The target was a bacterial DapH/DapD/GlmU-related protein, possibly a single domain of it. The site was a largely hydrophobic helical stretch with neighbouring strands and loops, and the binder was a 66-residue minibinder. All structures and binding outcomes here came from computational prediction, not from measurement.

Target sequence: MIFKIFWFLRGILYMPFFGKYKFPSYIGKPVYIGNFHRIFISKRVRIFPGSRIEVVDDESSILFEENISIGQNFHITSGGQLIIGKDTTIAENVMITNIDHEYKEIGVHILKQPLIVKETKIGENCFIGFGAVIQAGTILGNHCIVGF

Starting binder: SSMSYDEDENKATVTDDEGVSVFKADKDKRRMIMTMDGETYVVRQDDKNPNRLVVVFPDGEEAVIL

Modelled complex:
């Protein structure tokens, strides 16, 4: 409880910079937050320390719907519209992205090929297990249990 | 300690043994105004790196907090 009062205060301190932030959400000490105003946090979103949350441009977004719990060292990067459905629980060390690299050109390094955004979504009341990697193009319906 | 939040005013109030602190968001200007012991602190994005947050102390001194 004592450590979480600081996480509540941190969330409130960041609130004017997010696109949306609703109390009683909280966030433990993040490693990095990129493009604050494109990140939308609904009520009762709980983010543990070590997060890296990034939206790559002003046309993209991340929406955390209501009542989401996210364990330590969470990593999420969006180059499109990425939604995490309400009541979803995400364990520690999970990575989520909707960005991939095209690798159709032979003889060209993958990091020099174009970025591809693939629709990626996590539905309501899902459980994403410890260390899971949700790659670009993954669409999870409601009530899914994924990875460990 | 205790904390209350007023959504209509975008204001949080934290009360502990040492006093009352008020945290008021100005979403239009993208700033947080903190009042503690009668002194005012401002949190804003860094002018050179908007992914960084800076606190401005009552004496005008600044420090990076994110």
């Amino acid at each position: 409880m004592i450590f979480k009062i600081f996480w509540f205060l941190r969330g409130i301190l960041y609130m004017p910079f997010f696109g949306k932030y609703k109390f009683p959400s909280y966030i433990g000490k993040p490693v990095y937050i990129g493009n604050f105003h494109r990140i939308f946090i609904s009520k009762r979103v709980r983010i543990f320390p070590g997060s890296r949350i990034e939206v790559v441009d002003d046309e993209s977004s991340i929406l955390f719907e209501e009542n989401i719990s996210i364990g330590q060292n969470f990593h999420i990067t969006s180059g499109g519209q990425l939604i995490i459905g309400k009541d979803t629980t995400i364990a520690e060390n999970v990575m989520i992205t909707n960005i991939d690299h095209e690798y159709k050109e032979i003889g060209v390094h993958i990091l020099k090929q174009p970025l591809i955004v693939k629709e990626t979504k996590i539905g309501e009341n899902c459980f994403i297990g410890f260390g899971a990697v949700i790659q670009a193009g993954t669409i999870l319906g409601n009530h899914c249990i994924v990875g460990f | 300690s205790s904390m209350s939040y007023d959504e209509d005013e975008n204001k949080a109030t934290v009360t502990d043994d040492e006093g009352v602190s008020v945290f008021k968001a100005d979403k239009d200007k993208r700033r947080m105004i903190m009042t503690m012991d009668g002194e005012t602190y401002v949190v804003r994005q860094d002018d050179k790196n908007p992914n960084r947050l800076v606190v401005v102390f009552p004496d005008g001194e600044e420090a990076v907090i994110l």

The binder's strands lay against the target's helical residues F8, L9, I12, L13, Y14, M15, P16 and F17. At the edges, binder E7 formed a salt bridge with target K22, and binder N51 hydrogen-bonded to target Y32. Each round mutated the incumbent, the best design up to that point.

## Round 1

M32→Y was predicted to diminish binding sharply. The methionine, on binder strand 4, had rested against target I12, L13 and P16, and with tyrosine the complex could not be modelled reliably. A rigid ring with a polar hydroxyl probably suited this greasy spot less well than a flexible chain.

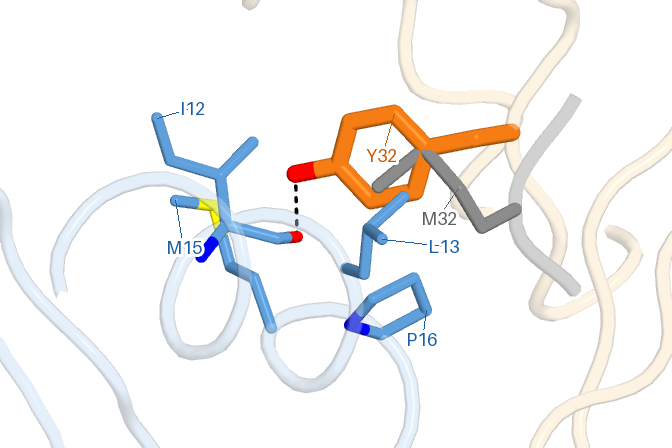
M32→Y near target I12, L13, M15 and P16, with the old side chain gray, the new one orange and target residues blue. Each close-up shows one of several predicted models, with close polar atoms joined by dashes; the text goes by what most predictions agree on, which may be fewer bonds.

## Round 2

R31→Q + V43→L + L66→Q gave a much poorer predicted binder, with no dependable placement on the target. Binder R31 had only grazed target P16 and F17, whereas V43 had contacted target L13 and F17, and the terminal L66 had covered target Y14 and F36. A polar amide beside those aromatics was a plausible cost, as was extra bulk at position 43.

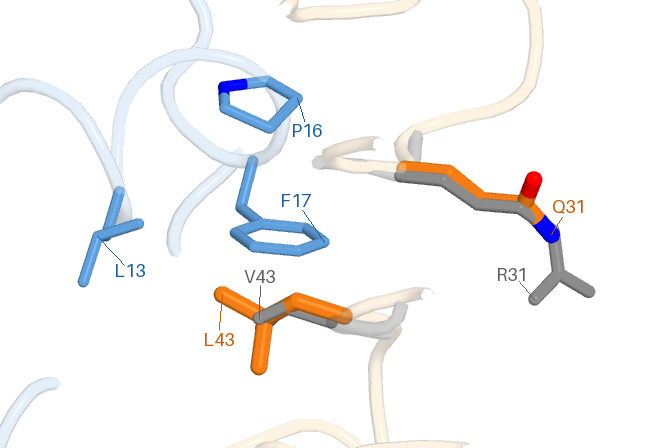
V43→L and R31→Q beside target L13, P16 and F17.

## Round 3

I65→L left predicted affinity essentially unchanged, and the incumbent stayed. On binder strand 7, isoleucine had just brushed target L13, and leucine made no lasting contact. Nearby packing shifted, with binder F23 reaching target L13 as binder V43 left it, and binder L66 reaching target P30. Position 65 seemed peripheral.

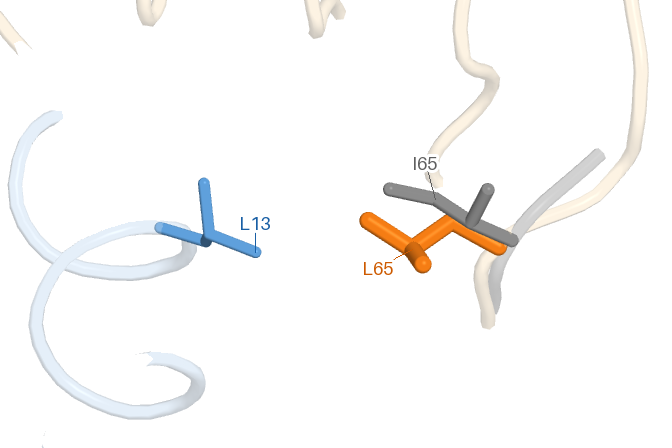
I65→L near target L13.

## Round 4

With A12→S + R44→E + L66→I, predicted affinity decreased steeply and the binding mode became uncertain. Serine put a hydroxyl where binder A12 had met target I12, and isoleucine reshaped the side chain that had lain on target Y14 and F36. The charge reversal affected a residue that hardly reached target F17. Any of these could have been responsible.

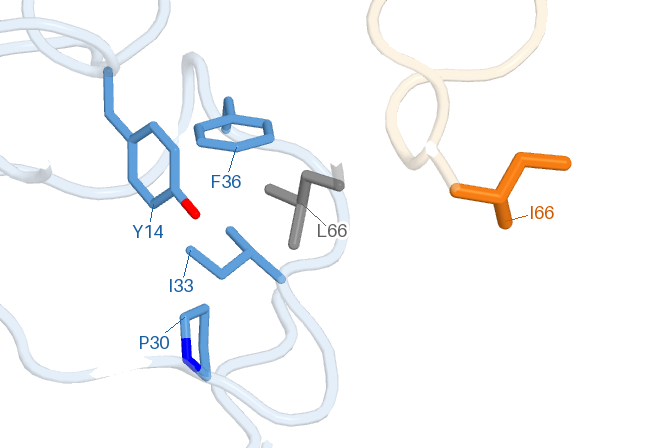
L66→I, laid onto the earlier design's pose, with target Y14, P30, I33 and F36.

## Round 5

F23→I made a far poorer predicted binder. The phenylalanine, on binder strand 3, had leaned on target L9, and no convincing complex emerged without it. Since isoleucine is also hydrophobic, the ring's reach and flat shape probably mattered, either against the target or within the binder.

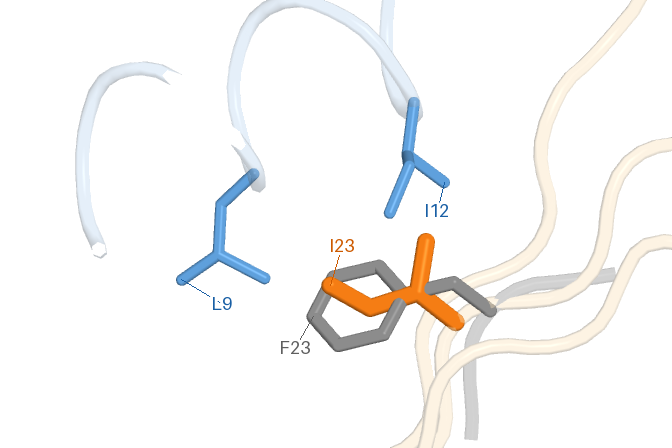
Binder F23→I beside target L9 and I12.

## Round 6

A25→E + L53→H was predicted to diminish binding greatly, leaving no trustworthy model of the complex. Binder A25 had sat against target P16, and binder L53 among target Y14, F17 and F36. Both mutations brought polar groups into nonpolar contacts, where shedding water would probably have gone unrewarded.

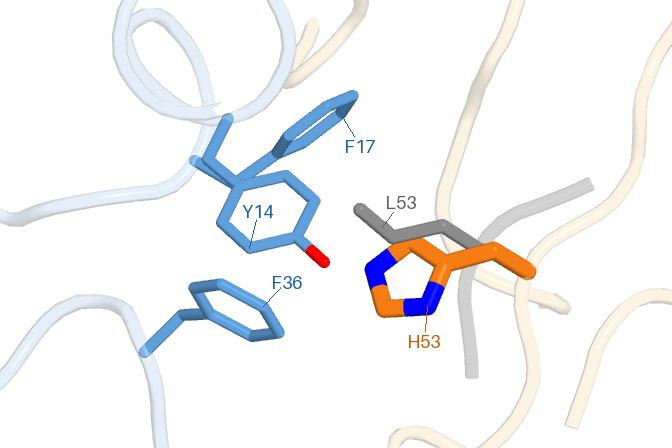
L53→H, laid onto the earlier design's pose, with target Y14, F17 and F36.

## Round 7

Predicted affinity decreased heavily with Y5→N. The tyrosine on binder strand 1 had spanned target M15 and F23, and the variant could not be placed with confidence. A short, polar asparagine was unlikely to replace the ring's broad packing surface.

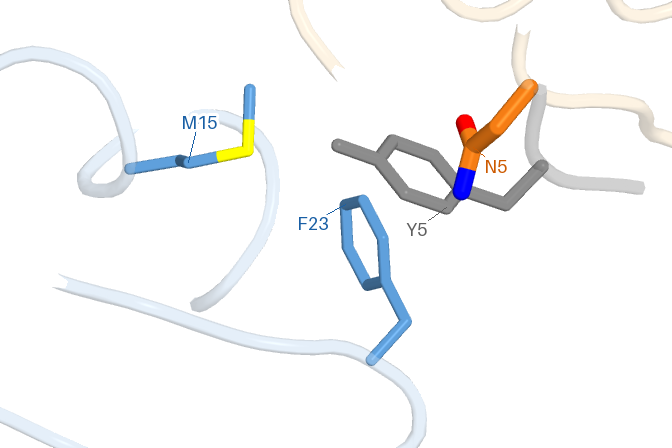
Y5→N beside target M15 and F23.

## Round 8

N10→E + M32→L + N51→L was predicted to boost binding, and the variant became the incumbent. In a binder loop, N51 had hydrogen-bonded to target Y32 and the backbone of target N35. L51 instead nestled among target P30, Y32, I33 and F36, with a backbone hydrogen bond to target Y14. Binder L32 kept target L13 and P16 but let go of I12, while binder E10 only skimmed target M15 and K22.

Elsewhere, binder F23 gained target I12, binder A25 gained target M15, and binder K27 bonded to the backbone of target G19. Binder V43 lost its target contacts, and binder L53 left target F36. Filling the hydrophobic patch with L51 was an attractive explanation, but no variant isolated it.

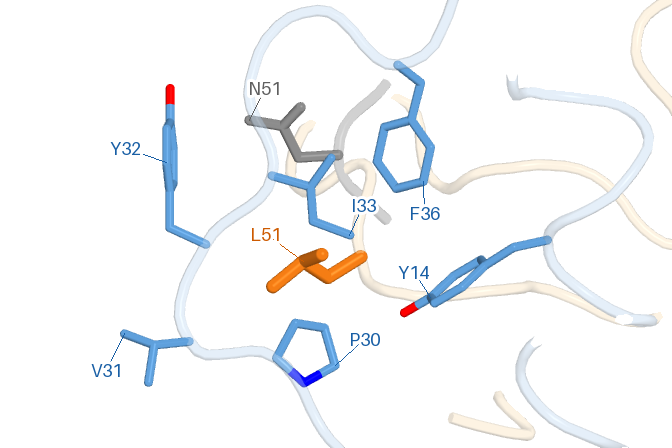
N51→L, with the old binder laid onto the new pose, among target Y14, P30, Y32, I33 and F36.

## Round 9

M3→F produced a much better predicted binder and was carried forward. On binder strand 1, methionine had been touching target F8 and F23. Phenylalanine kept these and added target I12, which binder A12 ceased to contact. The larger, rigid ring probably filled the space between the target's aromatics more completely.

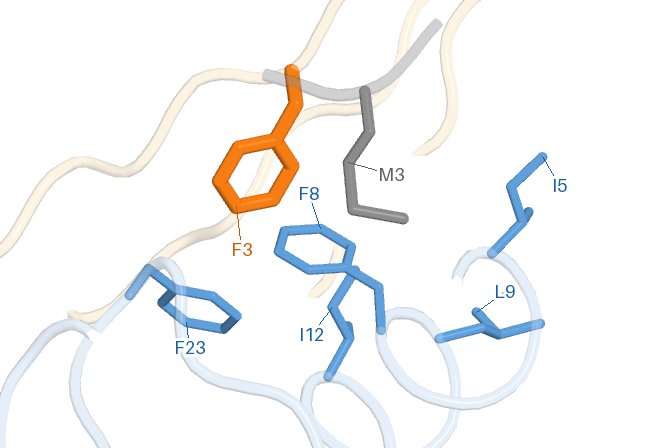
M3→F among target F8, L9, I12 and F23.

## Round 10

For F3→L + K27→P + L53→F, predicted affinity decreased substantially. Binder L3 no longer reached target I12. Proline in the binder loop still met target P16 but lacked lysine's hydrogen bond to the G19 backbone. Binder F53 touched the same target residues as leucine had, L13, Y14 and F17, although binder L51 lost its bond to Y14 and binder L66 slipped off that residue. The damage may have been spread across several places.

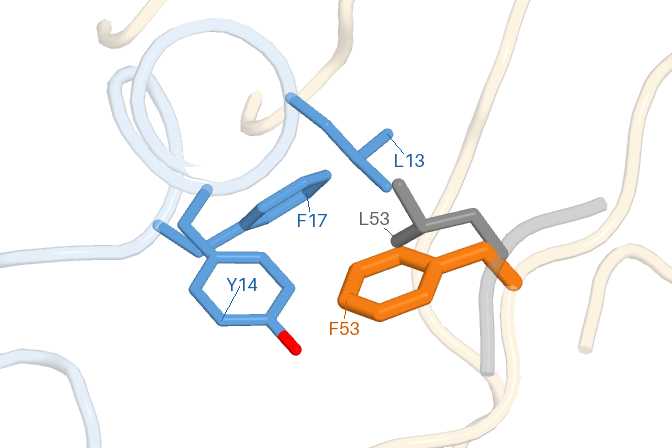
L53→F against target L13, Y14 and F17.

## Round 11

E10→N + R30→Y + P50→A was predicted to diminish binding markedly. On binder strand 4, R30 had both lain against target F17 and hydrogen-bonded to its backbone, while tyrosine kept only the packing. Binder position 10 still grazed target M15, and position 50 still met target F36. The missing bond or a loop loosened by losing proline could have contributed, but such modest contact changes did not clearly explain so large a drop.

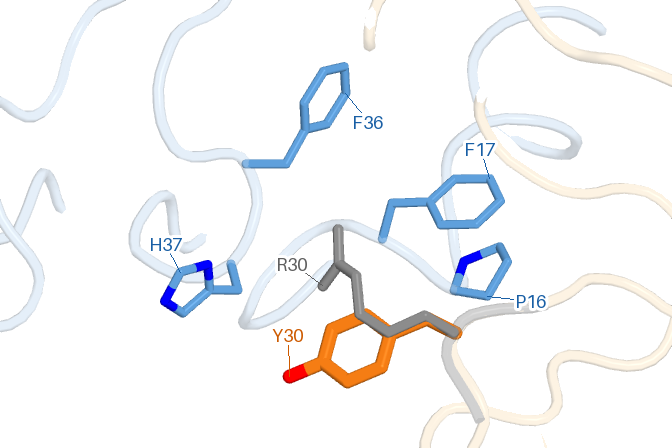
R30→Y near target P16, F17, F36 and H37.

## Round 12

A far poorer predicted binder came from K27→I + L32→V + L53→I, which had no reliable bound arrangement. Isoleucine could not supply the side-chain bond from binder K27 to the target G19 backbone. Both replaced leucines had contacted target L13, with L32 also on target P16 and L53 on target Y14 and F17. Side chains that branch closer to the backbone may have fitted these spaces badly.

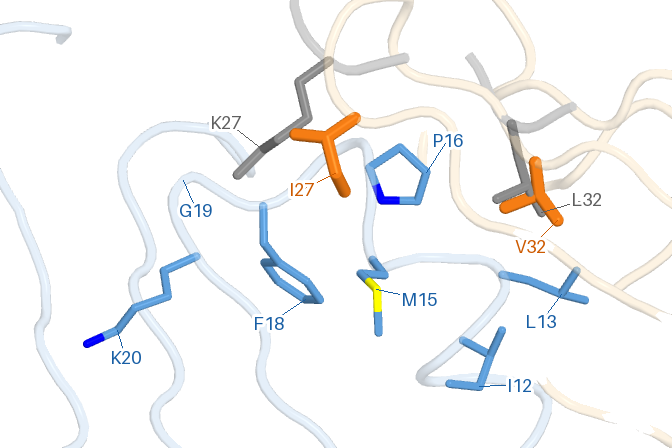
L32→V and K27→I near target L13, P16 and G19.

## Round 13

A25→L was predicted to diminish binding severely. The alanine on binder strand 3 had fitted against target M15 and P16, and with leucine the model found no convincing fit. There was probably too little room for a larger side chain, which would also be consistent with the glutamate in round 6.

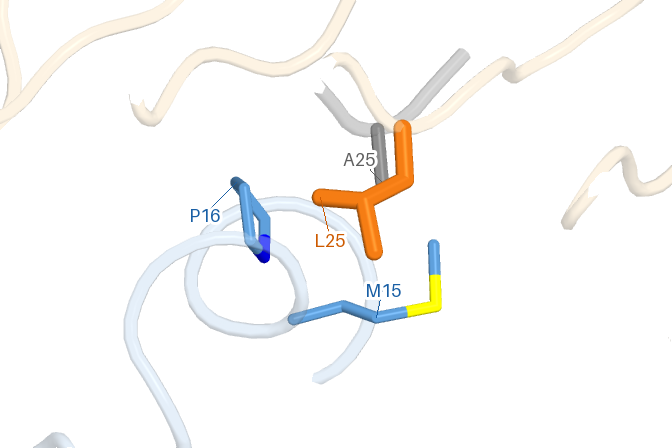
A25→L against target M15 and P16.

## Round 14

With F57→Y + E61→S, predicted affinity increased, and the variant took over as incumbent. Neither position, on binder strands 6 and 7, touched the target consistently before or after, so contacts did not explain the gain. An indirect effect through the binder's fold or surface charge was possible.

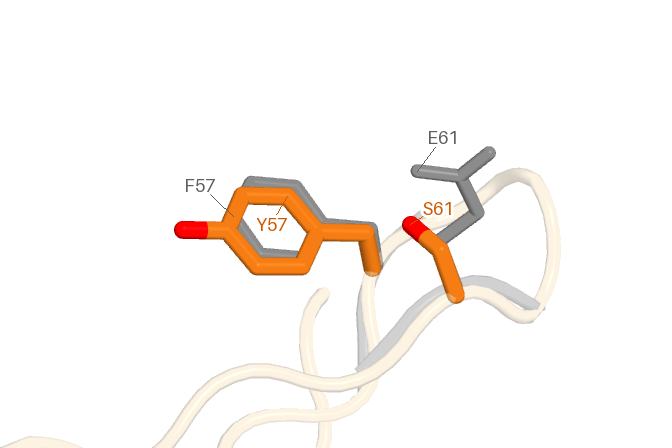
F57→Y and E61→S, with no target residue close enough to be drawn.

## Round 15

F3→L + L32→F gave a considerably poorer predicted binder. Binder L3 held target F8 and I12 but lost target F23. Binder F32 added target I12 to L13 and P16, and binder Y5, A12 and V14 also gained contacts. However, binder F23 left target I12, and binder A25 came away from target M15 and P16. The ring at position 32 may have propped the surfaces apart, echoing round 1, although the smaller residue at position 3 could also have been to blame.

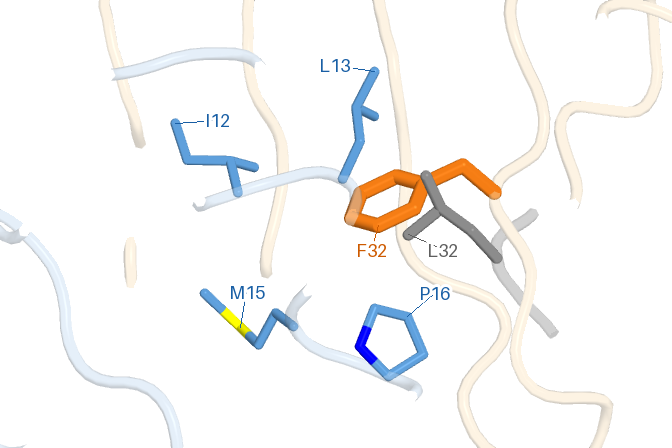
L32→F against target I12, L13, M15 and P16.

## Round 16

A25→G + V55→M made little difference to predicted binding and was not kept. Without alanine's methyl group, binder position 25 only brushed target M15 and P16, and position 55 stayed out of steady contact. Binder E10 settled against target M15, and binder K27 gained a bond to the target F18 backbone, perhaps compensating. Position 25 appeared to tolerate shrinking better than growing.

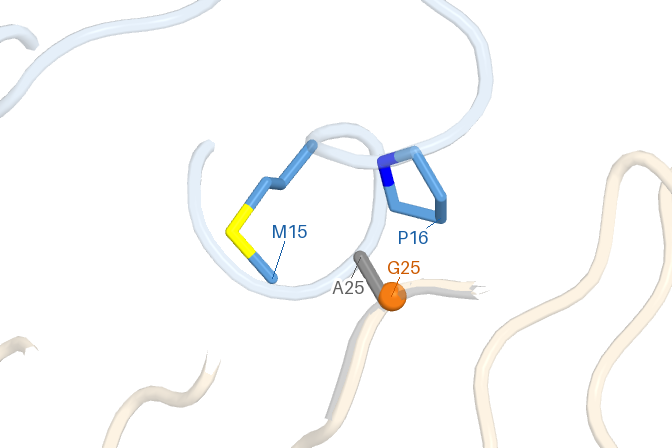
A25→G beside target M15 and P16.

## The final design

The best design came from round 14 and carried M3→F + N10→E + M32→L + N51→L + F57→Y + E61→S. It was a far better predicted binder than the start, with a confidently modelled interface.

Final binder: SSFSYDEDEEKATVTDDEGVSVFKADKDKRRLIMTMDGETYVVRQDDKNPLRLVVVYPDGSEAVIL

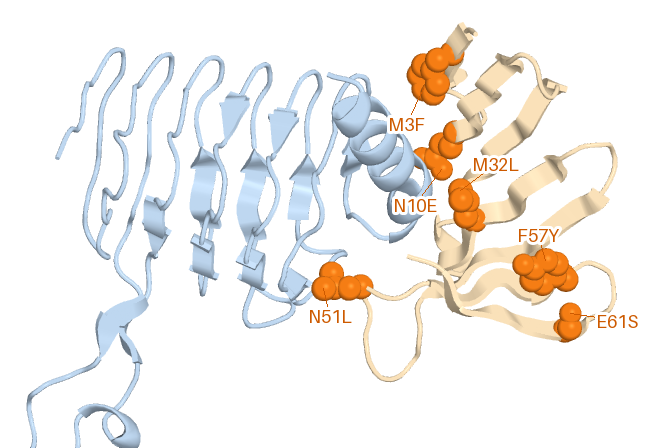
The whole final complex, with the target pale blue, the binder pale orange and side chains that differ from the start as orange spheres.

## What the target wants

The predictions favored closely fitted hydrophobic side chains along the target helix. Single mutations gave the clearest support for aromatics at binder positions 3, 5 and 23: F3 against target F8, I12 and F23, Y5 against target M15 and F23, and binder F23 against target I12 and L13. Binder position 25, facing target M15 and P16, did best when small.

Leucine was favored at binder position 32 over target L13 and P16, at 51 among target P30, Y32, I33 and F36, and at 53 and 66 around target L13 and Y14, though this evidence came from combined mutations. Around the rim, the final model retained binder E7's salt bridge to target K22, binder K27's bond to the target G19 backbone, and binder R30 and Q45 against target F17.

The predictions argued against bulk at binder position 25, rings at 32, smaller replacements for the aromatics, and polar groups within the hydrophobic contacts.